# Questions at the interface: a minibinder for TsaE

A loop tyrosine, just ahead of a strand rich in further tyrosines, marks this site on the tRNA threonylcarbamoyladenosine biosynthesis protein TsaE from unclassified Candidatus Gracilibacteria. Nothing here has been assayed: every structure and every effect on binding is a model's prediction.

Target: MQKNEQIFEISDEKSLENIVPKLKKGDKIFFYGDLGAGKTTFIRAILRKFFDDEKIIVRSPTYTYYQEYGDATHGKVFHFDLYRLDDLENFYLIGGDEIIQNSESIALIEWPEILGDSVQPTKKIFISYDENSGKRIFRIEENQ

Starting binder, 74 residues: MFEVNFNTDDRDEALELARIARLFERQGLLPDDDDILAIIFEPDPRRPGFYTITIIYRDNPDRYTKYRFRLPPQ

Structure prediction before any mutation:
Amino acid sequence: MQKNEQIFEISDEKSLENIVPKLKKGDKIFFYGDLGAGKTTFIRAILRKFFDDEKIIVRSPTYTYYQEYGDATHGKVFHFDLYRLDDLENFYLIGGDEIIQNSESIALIEWPEILGDSVQPTKKIFISYDENSGKRIFRIEENQ
Amino acid sequence: MFEVNFNTDDRDEALELARIARLFERQGLLPDDDDILAIIFEPDPRRPGFYTITIIYRDNPDRYTKYRFRLPPQ
């Protein structure tokens, strides 16, 4: 599979909207980065732009497993944070497999490591912080 | 100013859902009251012990945010 890759250096959170990828039906996007790297903040920017709605609240509370966002015009987007899940069986228990197997669903997945090879992403997004420059580095890989 | 539906005949379940609603409010998971048309709690018929809270927005009533969680919360 050939990959497209874009790398962005961001020092201002407001600039995130300029690098937000477009979402397509069936997208399964994996977000990689350490705690505090900015994964949820970037997902918030993605969802707000996709739904054209700055009021959307995007957080990852410890007592929910995933959130669903939708309307009649844009369809459904699911946000998973798998940090607290121990294994793939728990992902199935919360209905994650049904969502992922649906070719029309869009899934934004933080901490995807427990999925291993069971889910093939359409995009991977790596977020890191460079202490020397004070910038966050976003590497966006697409499988086309 | 907005409708809240717990969708249960079980009094203990309704009390637990009300506690969850207050937790969501304190944690900033709900939009401003003026932006909410309705908050709907429903059990997940396919996943026993799981529930959803659906927030319906006033300025676009077909737009929603849905949280899935388990009772009791953990």

The binder's fourth strand pairs with the target strand at Glu68 and Gly70, while its first helix and the following loop gather around target Tyr63. Each trial changes the baseline, the best design so far. Residues are the binder's unless marked as the target's.

## Trial 1

What do Y64W and R68E do on the pairing strand?

Prediction: The calculation disfavors them, and cannot place the binder reliably. Tyr64 hydrogen-bonds to target Glu68, and Arg68 forms a salt bridge with the same acid. A glutamate at 68 probably turns that attraction into repulsion, though the bulkier tryptophan may contribute.

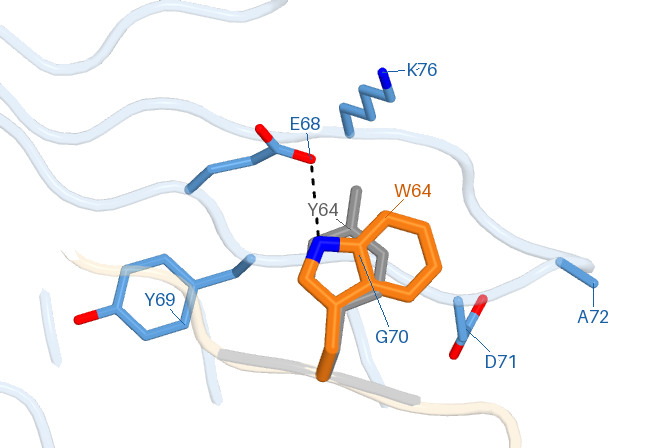
Y64W beside target Glu68, Tyr69 and Gly70, with the old side chain gray, the new one orange and target residues blue. Each close-up shows one of several predicted models, with close polar atoms joined by dashes; the description keeps to bonds found in a majority of the models.

## Trial 2

How does the helix respond to L23R and Q27R?

Prediction: Binding is expected to weaken greatly. Leu23 and Gln27 both rest against target Tyr63, whereas the variant has no dependable pose. Arginine can stack on aromatic rings, but two long, positive side chains a turn apart may crowd this one.

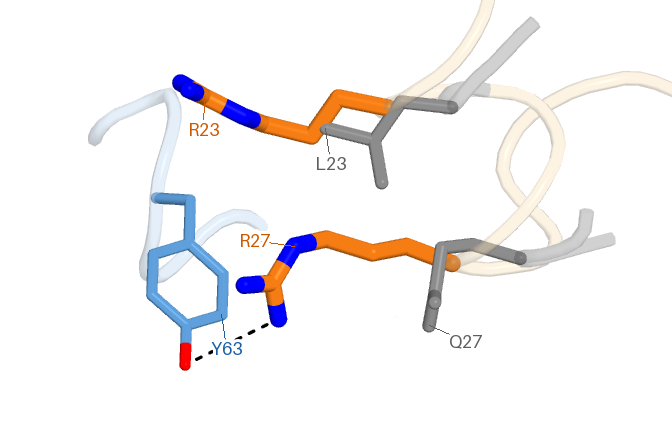
L23R and Q27R around target Tyr63.

## Trial 3

What follows from D62N and R63K in a loop, with R70Y on the pairing strand?

Prediction: The set is strongly disfavored by the calculation. Asp62 sits near the like charge of target Asp71, Arg63 bridges target Asp53 and Asp71, and Arg70 only grazes the target. With the variant's placement uncertain, these contacts do not identify a cause.

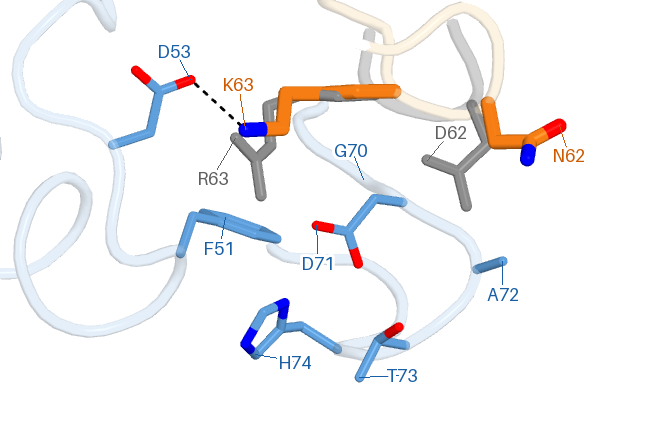
D62N and R63K near target Phe51, Asp53 and Asp71.

## Trial 4

Does trimming side chains with F24L, Q27N and Y67F matter?

Prediction: Modelled binding falls sharply, and no clear pose remains. Phe24 and Gln27 touch target Tyr63, while Tyr67 lies against target Thr64 and Gln67. The shorter helix residues may cover the target's ring less well.

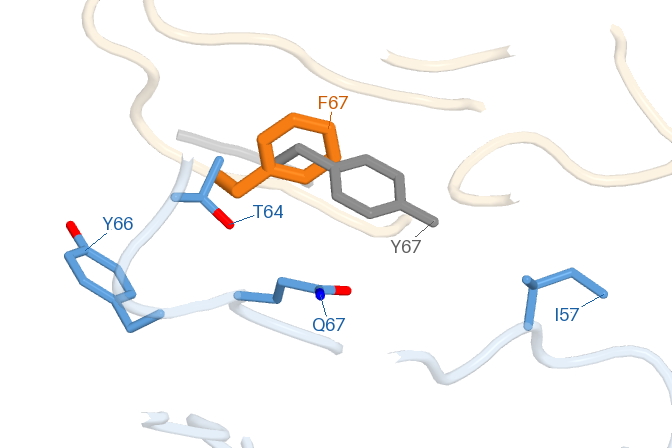
Y67F beside target Thr64 and Gln67.

## Trial 5

Where do L30H, R63Q and F69W lead?

Prediction: They are predicted to weaken binding severely, leaving the complex unresolved. Glutamine lacks the charge behind Arg63's salt bridges. Loop Leu30 and strand Phe69 hardly meet the target, so replacing them might instead disturb the binder's own packing.

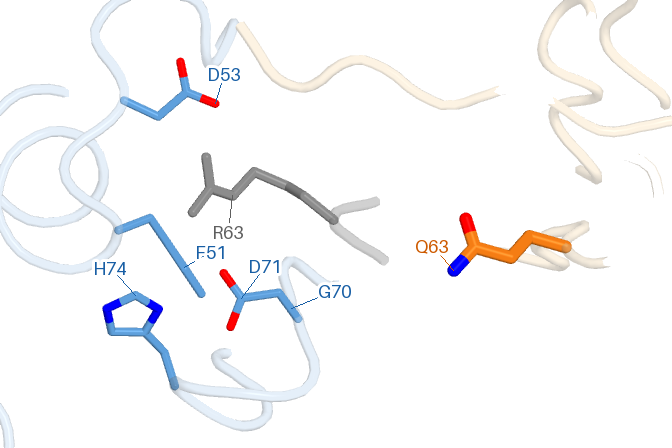
R63Q, overlaid on the baseline pose, near target Asp53 and Asp71.

## Trial 6

What happens when L23R comes with D62T and Y67W?

Prediction: The calculation heavily disfavors the trio and finds no convincing pose. A charge again replaces the leucine on target Tyr63, and tryptophan may be too broad beside target Thr64 and Gln67. Neither is separated from the loop change near target Asp71.

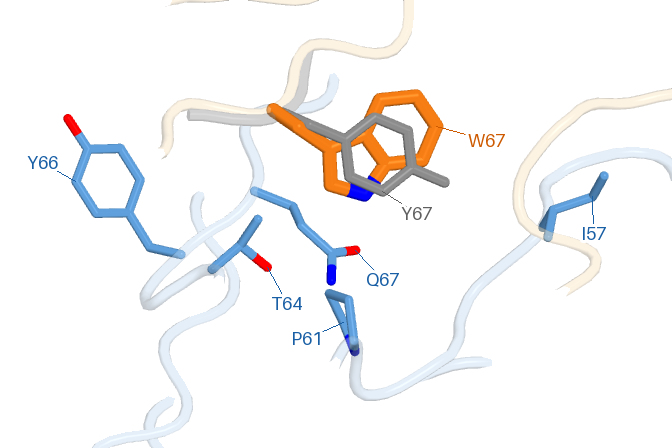
Y67W near target Thr64, Tyr66 and Gln67.

## Trial 7

How do L23F and F24Y suit target Tyr63?

Prediction: Computed binding is far weaker, with no trustworthy placement. Both original residues already pack against that tyrosine. An extra ring and a hydroxyl may overfill a closely fitted, nonpolar contact.

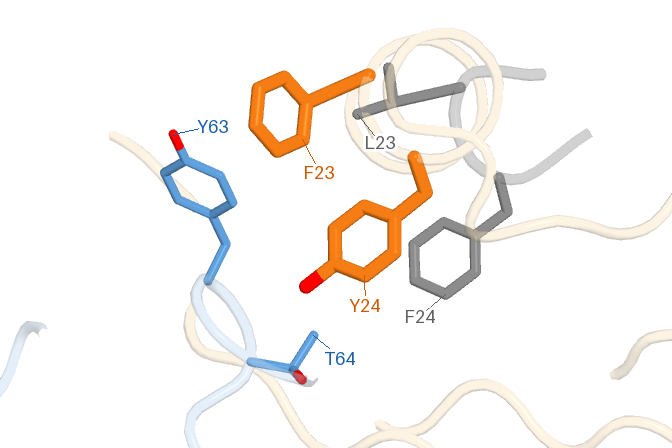
L23F and F24Y beside target Tyr63 and Thr64.

## Trial 8

What about F24Y together with G28D and K66L?

Prediction: A large loss of binding is expected, and the pose is uncertain. Besides altering the ring against target Tyr63, the changes remove a flexible loop glycine near target Arg59 and a positive charge beside target Glu68. Any of these could matter.

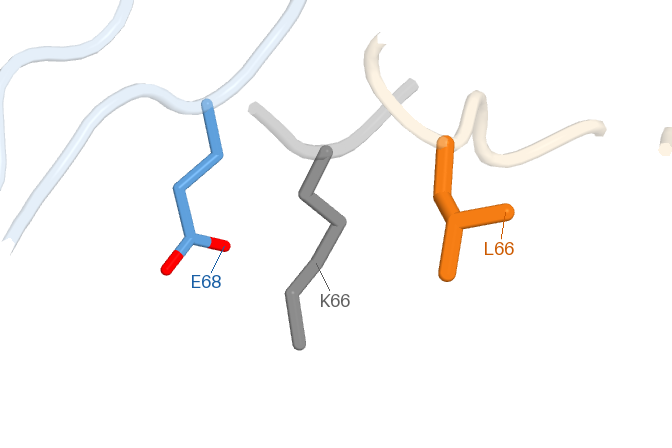
K66L next to target Glu68.

## Trial 9

How does the design fare with F24M, L29V and D59A?

Prediction: It is strongly disfavored by the calculation, which settles on no pose. Leu29 spans target Arg59, Pro61 and Tyr63, a reach valine may lack. Methionine also gives up Phe24's ring, and alanine cannot keep Asp59's salt bridge to target Lys55.

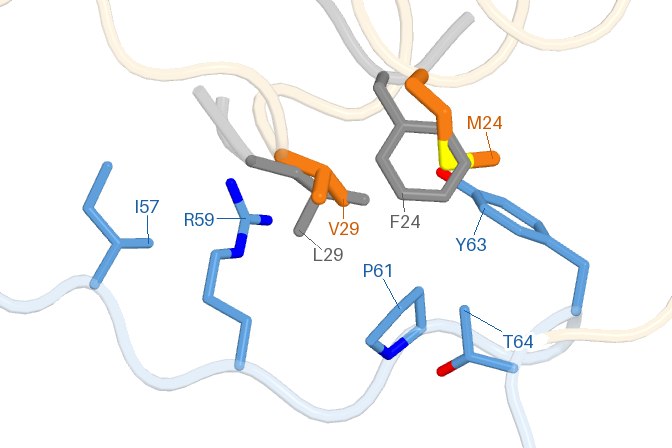
L29V and F24M, overlaid on the baseline pose, near target Arg59, Pro61 and Tyr63.

## Trial 10

What do R68F and R70Q do on the pairing strand?

Prediction: They are predicted to strengthen binding, and both enter the baseline. Arg68's salt bridge to target Glu68 goes, but Phe68 packs against target Tyr65, Tyr66 and Ile94 and makes backbone hydrogen bonds with both tyrosines. Gln70 hydrogen-bonds to target Tyr65, which Arg70 only brushes. Longer strand pairing and nonpolar burial plausibly outweigh the lost charge pair.

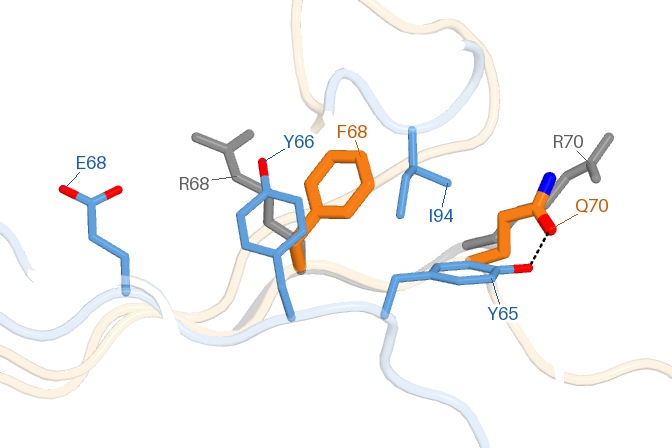
R68F and R70Q among target Tyr65, Tyr66, Glu68 and Ile94.

## Trial 11

What comes of F6I, R47L and Y57R?

Prediction: The calculation favors them, and all three carry forward. Arg57, on the third strand, reaches target Asp53 and the backbone of target Lys55, where tyrosine has no lasting contact. Loop Leu47 stays on target Ile94 but gives up the salt bridge to target Glu98, and Asp35 loses its bridge to target Lys55. Position 6 remains off the interface. Arg57 may supply the gain, but it is not tested alone.

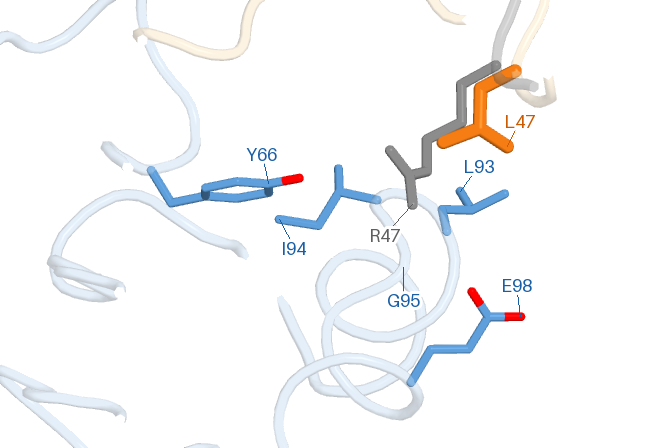
R47L near target Ile94 and Glu98.

## Trial 12

Does moving an acid, through Q27D and D62G, make a difference?

Prediction: Computed binding is about the same, so the baseline stands. Asp27 adds hydrogen bonds to target Tyr63 and Arg59, while Tyr64 loses its packing on target Tyr69, perhaps offsetting them. Position 62 stays peripheral.

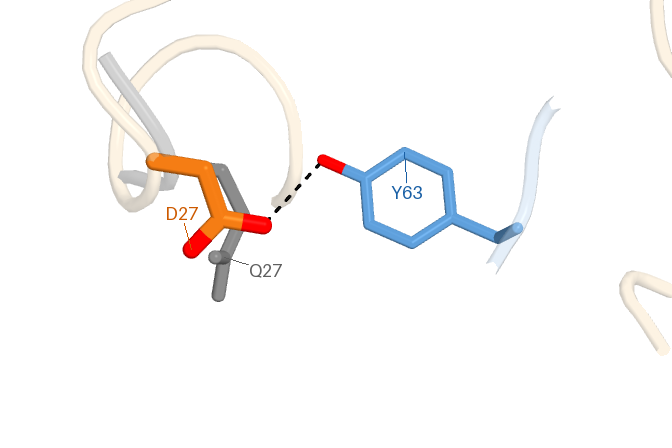
Q27D beside target Tyr63.

## Trial 13

How does the loop take D62E and R63L?

Prediction: The calculation is indifferent, and neither is kept. Leu63 gives up the salt bridges to target Asp53 and Asp71 but packs on target Phe51 and Ile56, while Asn60 gains a hydrogen bond to target Asp53. Glu62 scarcely engages. Those bridges therefore seem replaceable.

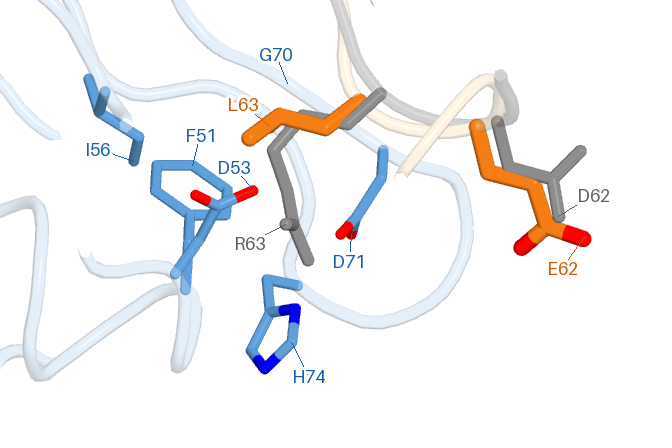
R63L and D62E near target Phe51, Asp53, Ile56 and Asp71.

## Trial 14

What results from D35M, R63T and F68W?

Prediction: Binding is predicted to weaken markedly. Thr63 retains only a hydrogen bond to target Asp71, with neither arginine's bridges nor leucine's packing. Trp68 keeps phenylalanine's contacts, but Leu47 leaves target Ile94, possibly displaced by the larger ring. Position 35 stays marginal.

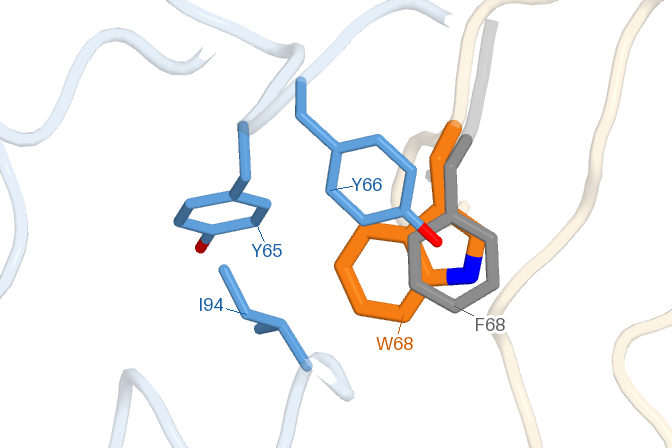
F68W against target Tyr65, Tyr66 and Ile94.

## Trial 15

What if L29M and D35Q accompany R63L?

Prediction: Expected binding hardly shifts, and the baseline is retained. Leu63 again trades salt bridges for packing, and Gln35 only skims target Lys55. Met29 holds just target Pro61, and Phe24 slips off target Tyr63; the contacts do not explain why this costs so little.

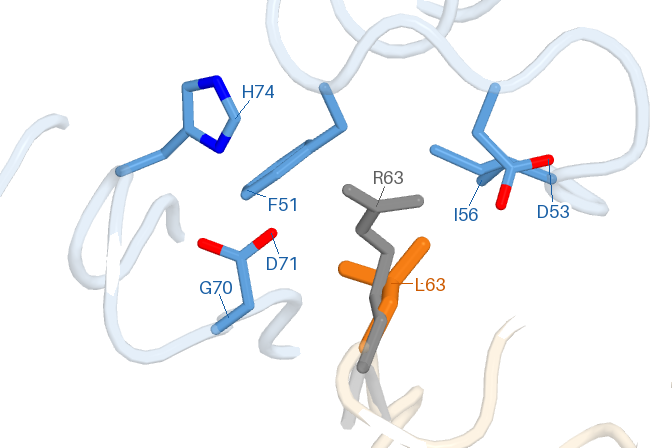
R63L beside target Phe51, Asp53 and Ile56.

## Trial 16

How do R57L and F68R play out?

Prediction: The calculation disfavors them by a wide margin and yields no reliable complex. Leucine cannot form Arg57's salt bridge to target Asp53, and restoring Arg68 removes the ring from target Tyr65, Tyr66 and Ile94. Both losses may contribute.

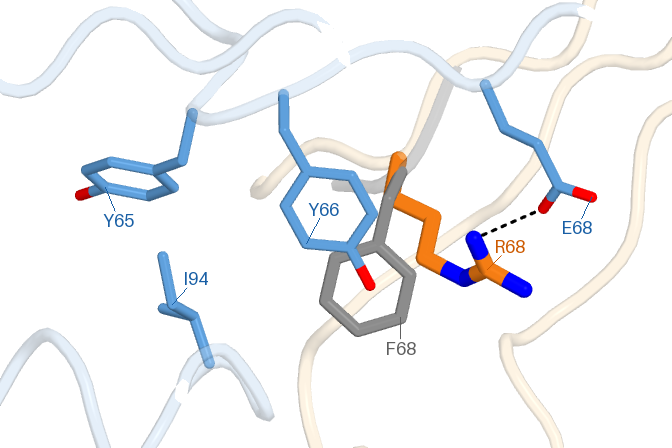
F68R near target Tyr65, Tyr66, Glu68 and Ile94.

## Trial 17

What is the effect of R11P, Q27D and F41A?

Prediction: The set is predicted to strengthen binding and becomes the baseline. Asp27 and the Leu23 backbone add hydrogen bonds to target Tyr63, and Asp35 replaces Asp59 as the partner of target Lys55. Positions 11 and 41 lie off the interface. Since Q27D with D62G is neutral, these two may help indirectly, through the binder's fold.

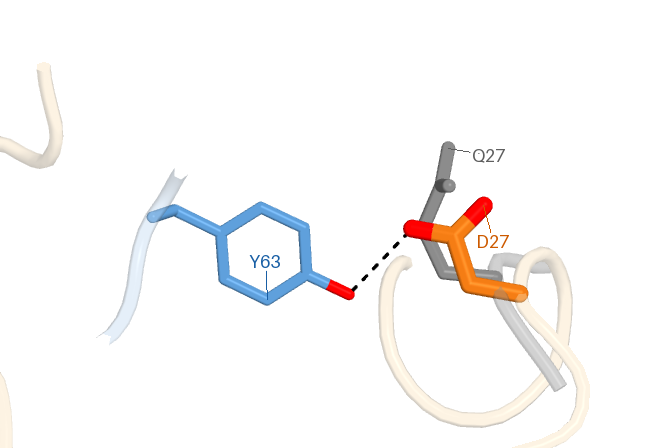
Q27D next to target Tyr63.

## Trial 18

Do I55V and Y67F alter anything?

Prediction: Modelled binding stays roughly level, so neither is adopted. Position 55 makes no steady target contact, and Phe67 packs on target Thr64 and Gln67 as tyrosine does, suggesting the hydroxyl is dispensable. Phe24 gains contact with target Thr64, while Leu23 loses its backbone hydrogen bond.

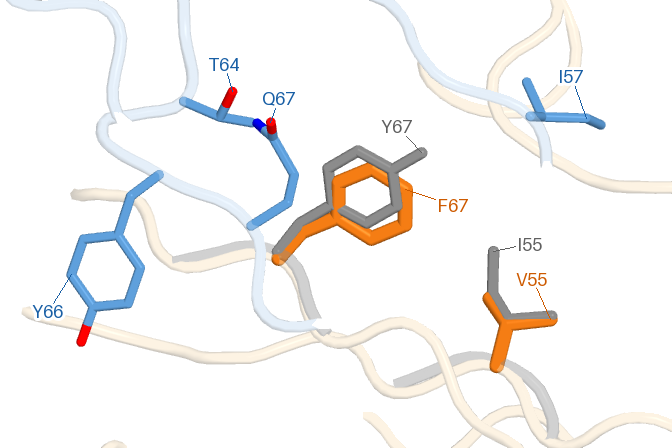
Y67F and I55V with target Ile57, Thr64 and Gln67.

## What this target wants

The best design comes from trial 17 and is predicted to bind far better than the start. It carries F6I, R11P, Q27D, F41A, R47L, Y57R, R68F and R70Q.

Final binder: MFEVNINTDDPDEALELARIARLFERDGLLPDDDDILAIIAEPDPRLPGFYTITIIRRDNPDRYTKYFFQLPPQ

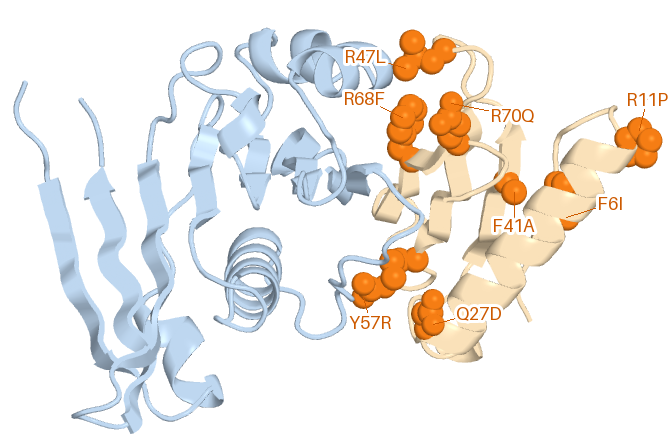
The final complex, with the target pale blue, the binder pale orange and side chains that differ from the start as orange spheres.

The predictions favor a strand paired along target Tyr65 to Gly70, with Tyr64 on target Glu68, a single aromatic ring at 67, Phe68 against target Tyr65, Tyr66 and Ile94, and Gln70 hydrogen-bonding to target Tyr65. Nonpolar Leu47 and Phe50 also cover target Ile94.

Around target Tyr63, they favor nonpolar Leu23, Phe24 and Leu29, with Asp27 as a hydrogen-bond acceptor. Near target Asp53, they favor a positive Arg57 and either arginine's charge or leucine's packing at 63.

They disfavor designs with arginine at 23 or 27, replacements for Phe24, tryptophan on the pairing strand, or a charge at 68. Every change is tested in company, so these preferences are inferences from combinations.